Designing a minibinder against a DUF2521 family protein

The target is a DUF2521 family protein: MAEVLSFYQLKTKRDVTLEKKLLRTLSLQQVTAASEKFTKKLFPFADDPAGIMSDGCIDFAIEAFLAGGRYGESSKYGESFDDIKKRSFQEEAELIEELAGCLQSWGICSVWSGKCHVYIHLQRIFLSMWWQEGFRESEKRHKLRLH

The starting binder is: SDEEFDAALKELLSFLDDVNVDNIEVLRLIKDLLQDILDNDDSLSDEDRKAVQAYYDGVSEKLADLIKQEKERKKQ

Co-folded model of the target and the binder:
Amino acid sequence: MAEVLSFYQLKTKRDVTLEKKLLRTLSLQQVTAASEKFTKKLFPFADDPAGIMSDGCIDFAIEAFLAGGRYGESSKYGESFDDIKKRSFQEEAELIEELAGCLQSWGICSVWSGKCHVYIHLQRIFLSMWWQEGFRESEKRHKLRLH
Amino acid sequence: SDEEFDAALKELLSFLDDVNVDNIEVLRLIKDLLQDILDNDDSLSDEDRKAVQAYYDGVSEKLADLIKQEKERKKQ
């Protein structure tokens, strides 16, 4: 029990260090603007006066960005992008499920109600965009260190 | 209502224009979304269906071009 927790703590500290470096490259203004555009264009009749939905989407965008960044380091070992995406598939699916749960709990009414596949597609598109940004930023940092 | 749906569809297509992604994975996701709308939405007007179909065709062409470019790059 204690040995398992210690191993987990060491892995988490390494991930936190990488995440801090990636977050320094992320413009909070850009994430906020993109998340507000996502919610406004996809749920145009939703009432979000406290900004709960847009704030939540910012958190998910950041998580997707960090996930992509972690996998971006794998490209230095010659692994193909397709193989990297296959390994990340389960983590991305978990983020999609978490975002879907949050949207449902927020009670957002949408013209897409009853078309559950449209919601899933939109969530995948949003998260994949940020995953790609994190992946590219991590590749860029690695290339700069080699030069 | 029909007016609310048409407005939501316009906003969705505007979002897809703003994405402007040269990425195979993201374009596959967009193509899947547009296919789902075309296949499963009985409330599409003829005008809306034409707009979605045009967007689907454009995404499909761009996706095919990117796949071809990736295939040629791997030969080198």

All structures and outcomes here are computed predictions, and none rests on measured binding.

1. Consider swapping binder E to R at position 25 and K to V at position 74. Relative to the running best, so far the starting binder, predicted affinity is lowered. E25, in helix 2, only grazes target Q132, whereas R25 forms a salt bridge with target E92. Position 74, in helix 3, has no lasting target contact either way. The new bridge does not explain the loss, and the swaps cannot be judged separately.

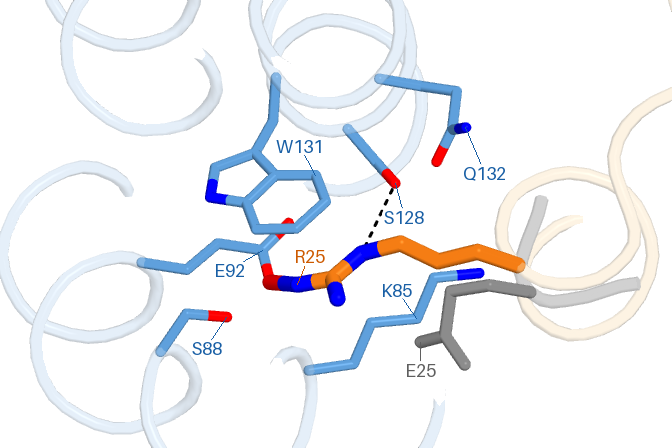
E to R at position 25, with the old side chain gray, the new one orange, and target residues including E92 and Q132 blue. The close-ups each come from a single predicted structure, whose polar contacts are dashed; the description keeps to bonds found in a majority of the models.

2. Here L to F at position 33 and D to N at position 36 are examined. Predicted binding is greatly diminished. In helix 2, L33 rests against target V118, H121, L122 and I125, and D36 against H117 and H121. The variant cannot be placed on the target with confidence. The phenyl ring may be too bulky, or the lost charge may matter.

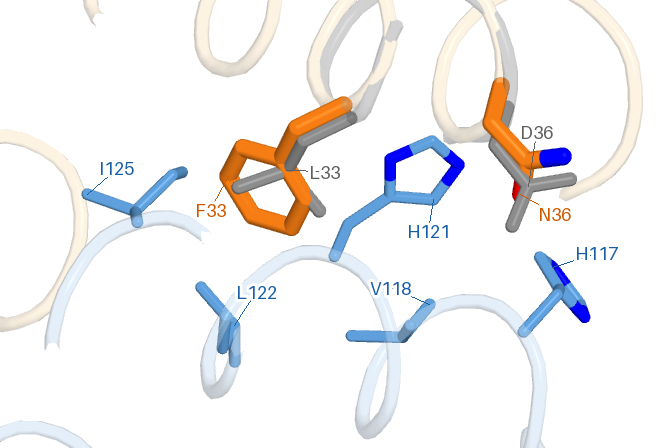
L to F at position 33 and D to N at position 36, with target H117, V118, H121, L122 and I125.

3. Against the target, the variant with Y for F at position 5 is predicted to perform on a par with the running best. Either ring, projecting from helix 1, lies against target W112 and K115. The added hydroxyl finds no new partner, and the swap is not kept.

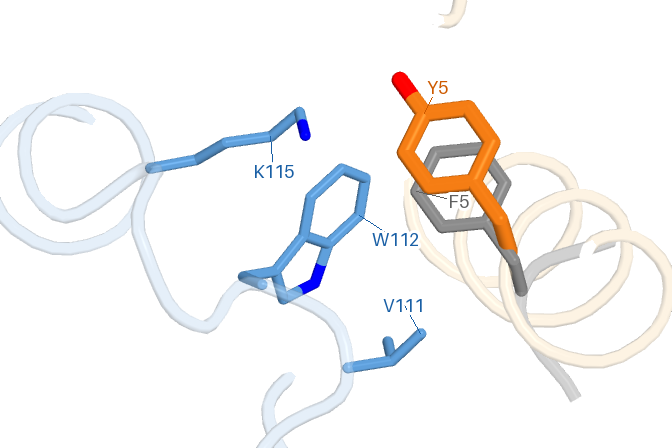
F to Y at position 5, with target V111, W112 and K115.

4. E to Q at position 11 with I to W at position 30: the prediction is worse binding. Q11, in helix 1, still leans on target K41 but trades a salt bridge for a backbone hydrogen bond. W30, in helix 2, meets target I125 as I30 does, and binder A8 picks up target P44. Either the missing charge or the much larger side chain could be responsible.

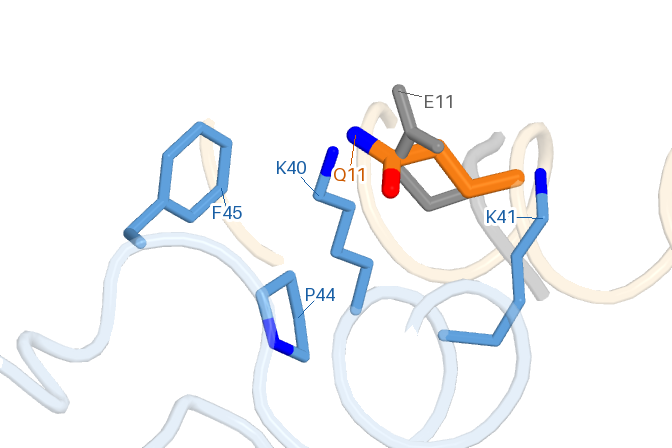
E to Q at position 11, with target K40, K41, P44 and F45.

5. The likely effect of L to Q at position 12 is that binding gets much weaker. L12, in helix 1, sits against target W112 and L122, and with Q12 no reliable binding arrangement emerges. Burying a polar amide without hydrogen-bond partners is costly, which probably makes glutamine a poor match for this nonpolar patch.

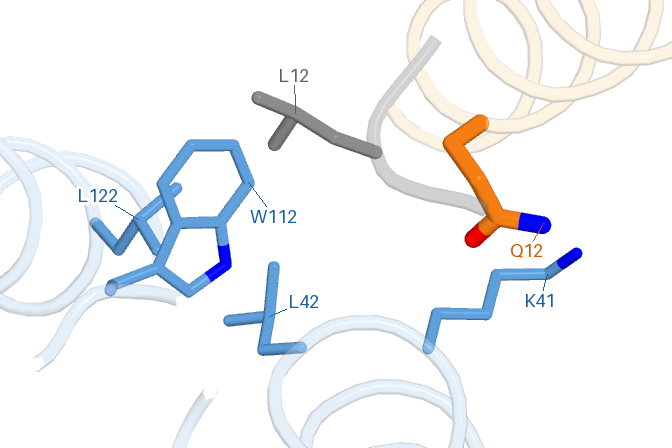
L to Q at position 12, laid onto the earlier design's pose, with target K41, L42, W112 and L122.

6. With I swapped to T at position 30, the binder's hold on the target is expected to loosen. I30 presses on target I125, which the smaller, more polar threonine hardly reaches. Binder F15 also loses target L42, L33 loses I125, and D36 loses H121. Isoleucine may therefore support the surrounding packing as well as making its own contact.

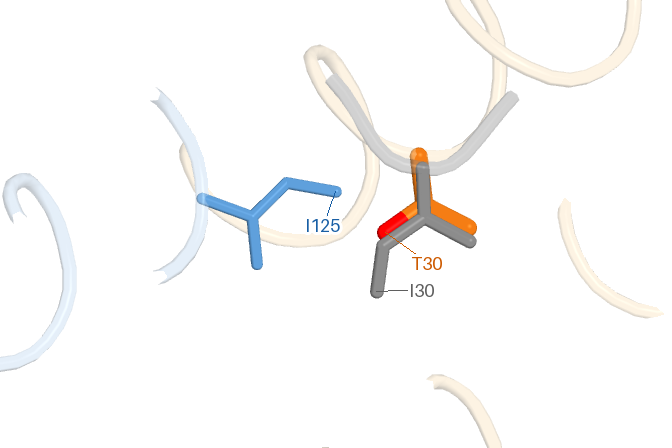
I to T at position 30, with target I125.

7. Consider L to I at position 33. Relative to the running best, predicted affinity is lowered. I33 retains target H121 and I125 but no longer reaches V118 or L122. Binder I30 also loses I125, while A7 gains target F45. Isoleucine is as large and as hydrophobic as leucine but branches closer to the backbone, so shape seems to matter here.

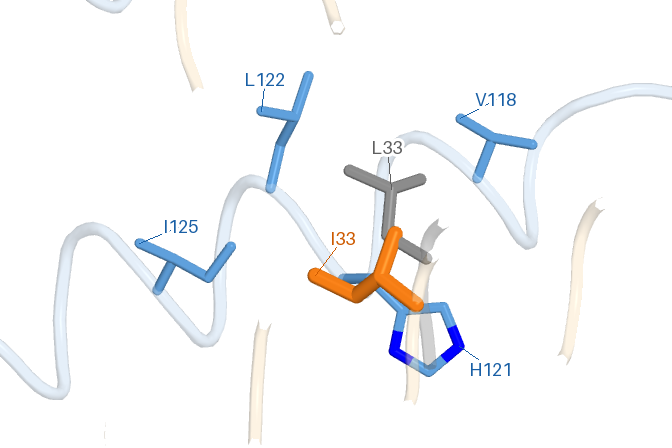
L to I at position 33, with target V118, H121, L122 and I125.

8. Here S to A at position 14 and I to L at position 30 are examined. Modelled binding is diminished. Alanine lacks the hydroxyl that hydrogen-bonds S14, in helix 1, to target K41, and L30 only brushes target I125. Binder A8, E11 and F15 also lose their packing against target V111, K41 and F38, respectively. Each swap gives up an interaction, so neither can be singled out.

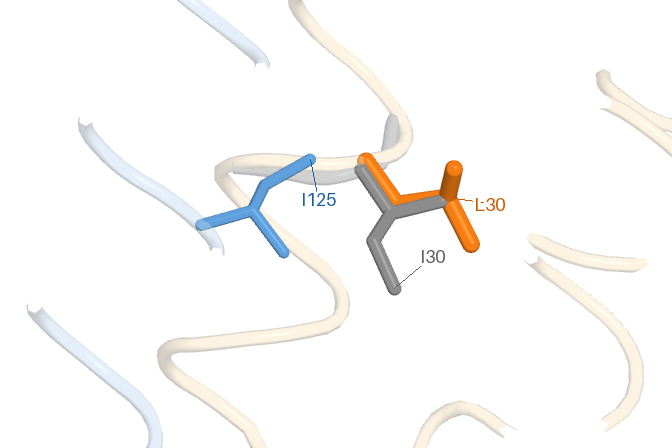
I to L at position 30, with target I125.

9. Against the target, the variant with Y for F at position 15 is predicted to perform far better than the running best. The ring, in helix 1, keeps target F38, K41 and L42 and adds K37, while binder L9 gains target W112. Tyrosine plausibly suits a site where nonpolar residues meet lysines, since it offers an aromatic face with a polar tip. No hydrogen bond from that tip is evident, however, so the contacts only partly explain so large a gain. This variant becomes the running best.

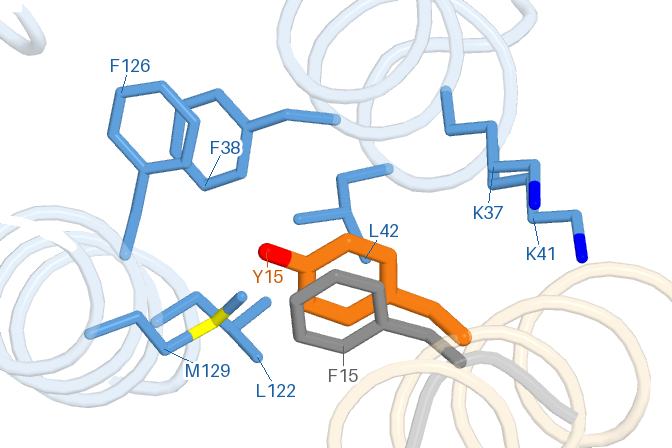
F to Y at position 15, with target K37, F38, K41, L42, L122, F126 and M129.

10. L to Q at position 33: the prediction is far worse binding. Q33 hydrogen-bonds to target H121 and stays against I125, but loses V118. The binder shifts, with A8 leaving target V111, and L9 and L12 leaving W112. New contacts, including a salt bridge from binder E11 to target K41, do not compensate. A hydrogen bond appears to be a poor exchange for leucine's nonpolar fit.

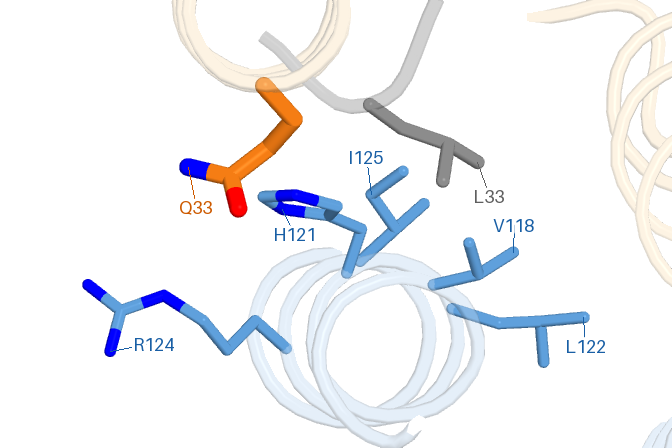
L to Q at position 33, with target V118, H121, L122, R124 and I125.

11. The likely effect of F to Y at position 5 together with A to P at position 54 is that binding gets stronger. The binder settles into a different pose, and the ring at position 5 moves from target W112 and K115 to H117 and V118. Binder A8 exchanges V111 and W112 for V118 and Y119, L12 gains V118, and L9 leaves W112.

Position 54, in helix 3, makes no steady contact before or after, although proline can bend or disrupt a helix and might act indirectly. Y5 alone makes no predicted difference in variant 3, but that binder lacks Y15, so neither swap can take the credit. Both are carried forward with Y15 in the new running best.

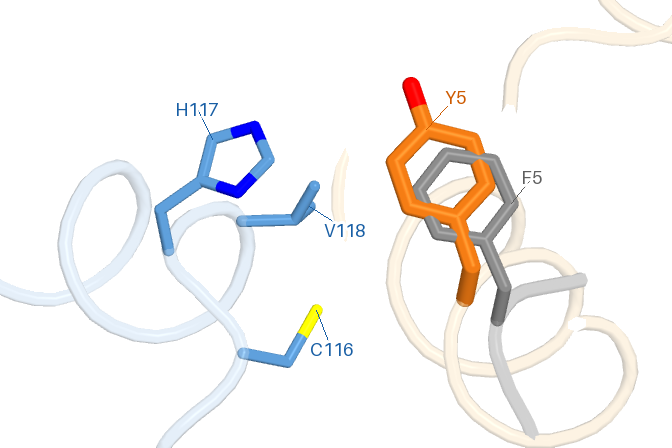
F to Y at position 5, with the old binder laid onto the new pose, beside target C116, H117 and V118.

12. With Q swapped to K at position 35, the binder's hold on the target is expected to stay about the same. Neither side chain at this helix 2 position engages the target persistently, so the added charge presumably has little to act on. The running best keeps Q35.

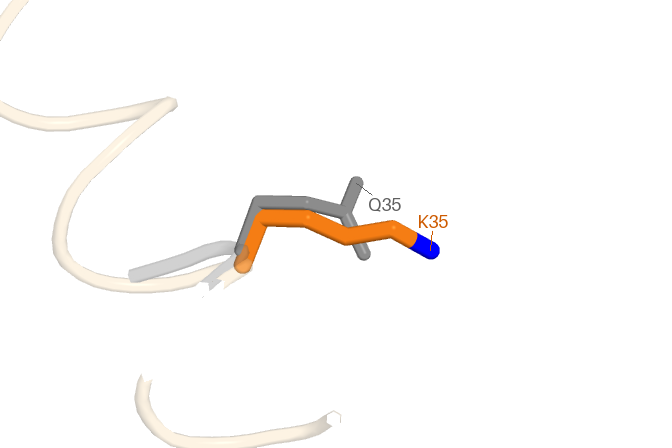
Q to K at position 35, with no target residue close enough to be drawn.

13. Consider E to K at position 25. Relative to the running best, predicted affinity is lowered. In the current pose, E25 lies against target F81 and Q132. K25 keeps only Q132, and binder Y15 loses target M129. Together with the arginine in variant 1, this suggests that a positive side chain suits the site less well than glutamate, although the contacts reveal no direct repulsion.

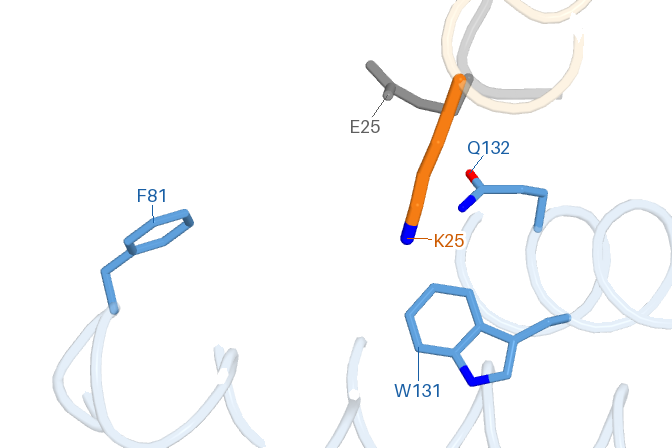
E to K at position 25, with target F81, W131 and Q132.

14. Here D to S at position 41 is examined. Predicted binding is greatly diminished. Binder D41, in the loop after helix 2, rests on target H117 and hydrogen-bonds to it, while the shorter, uncharged serine keeps no stable contact. The binder slips toward its earlier pose: Y5 leaves H117 and V118 for W112 and K115, A8 loses V118, and E4 returns to F45. The aspartate probably helps anchor the newer arrangement.

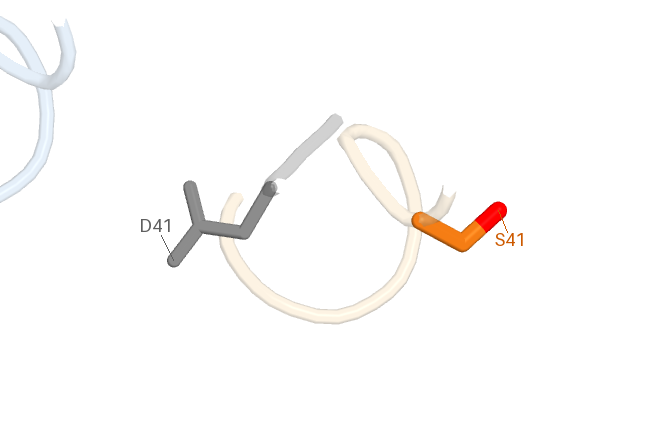
D to S at position 41, with the old binder laid onto the new pose and no target residue close enough to be drawn.

15. Against the target, the variant with S for Y at position 15 is predicted to perform far worse than the running best. Y15 now spans target F38, K41, L122, I125 and M129, whereas S15 scarcely reaches K41. The pose again slides back, with binder Y5 returning to target W112 and A8 to V111. Serine keeps a hydroxyl but has no ring, so aromatic bulk appears to be central to tyrosine's contribution.

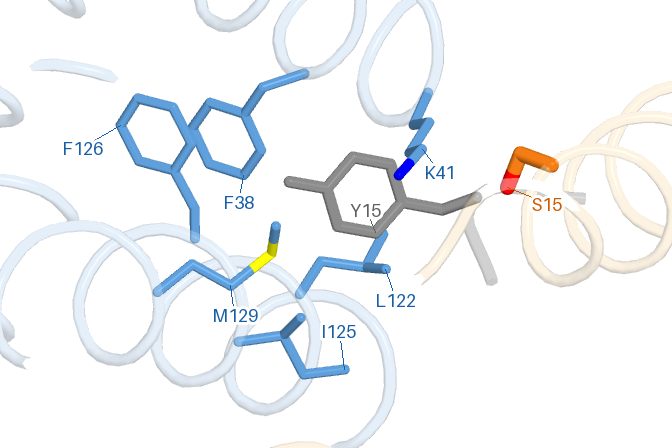
Y to S at position 15, with target F38, K41, L122, I125, F126 and M129.

16. L to F at position 12: the prediction is no real difference in binding. F12 keeps leucine's contacts with target V118 and L122 and extends to H121 and I125. Meanwhile binder Y5 loses H117 and Y15 loses M129, so gains and losses may cancel. Given the glutamine in variant 5, nonpolar character seems to matter more here than exact size. L12 stays.

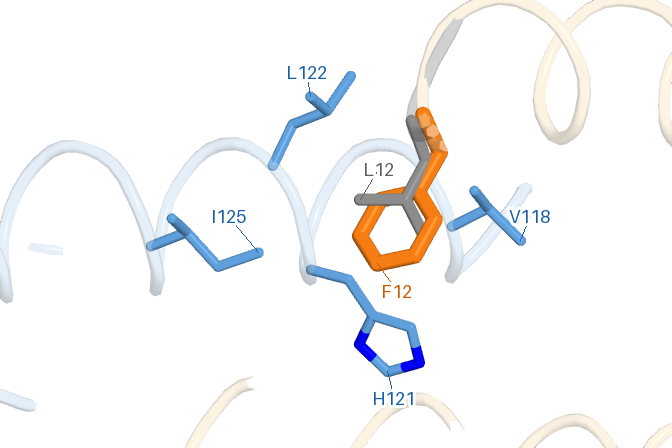
L to F at position 12, with target V118, H121, L122 and I125.

17. The likely effect of E to A at position 11 is that binding gets neither stronger nor weaker. In this pose, E11 leans on target K41 without the salt bridge it makes in the starting complex. A11 only skims K41, Y119 and L122. The glutamate thus appears dispensable here, though it need not be in the starting pose. The swap is not kept.

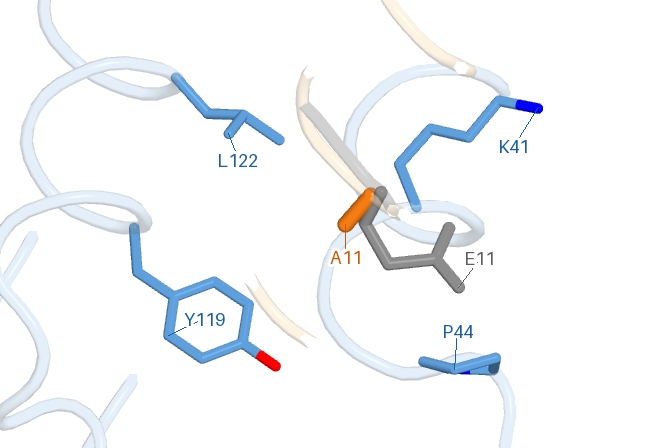
E to A at position 11, with target K41, P44, Y119 and L122.

The best design overall is variant 11, which carries Y5, Y15 and P54. It is predicted to bind far better than the starting binder, and its interface is modelled with confidence.

Its sequence is: SDEEYDAALKELLSYLDDVNVDNIEVLRLIKDLLQDILDNDDSLSDEDRKAVQPYYDGVSEKLADLIKQEKERKKQ

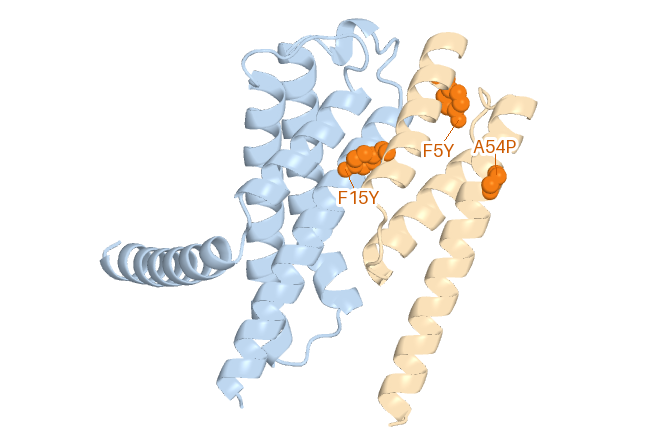
The final complex, with the target pale blue, the binder pale orange, and the side chains that differ from the start as orange spheres.

The predictions favor a binder that covers the target's helical surface around F38, V118, L122, I125 and M129 with well-fitted nonpolar and aromatic side chains. Binder position 15 needs a ring, with tyrosine the best of those tried. Position 12 accepts leucine or phenylalanine. Against target H121 and I125, the preference is for leucine at position 33 and isoleucine at position 30. Tyrosine at position 5, against target H117 and V118, is favored in company with P54 and Y15.

Around this core, the predictions favor aspartate at binder position 41 to hold target H117, and glutamate at position 25 beside target F81 and Q132. Binder S14 and D18 supply a hydrogen bond and a salt bridge to target K41, though neither is tested alone. Positions 11 and 35 tolerate alanine and lysine, respectively.

The swaps to avoid, on these predictions, are glutamine at 12 or 33, serine at 15 or 41, threonine at 30, isoleucine at 33 and a positive charge at 25. A new hydrogen bond or salt bridge is not enough to make a variant better, and preserving the nonpolar fit appears to come first.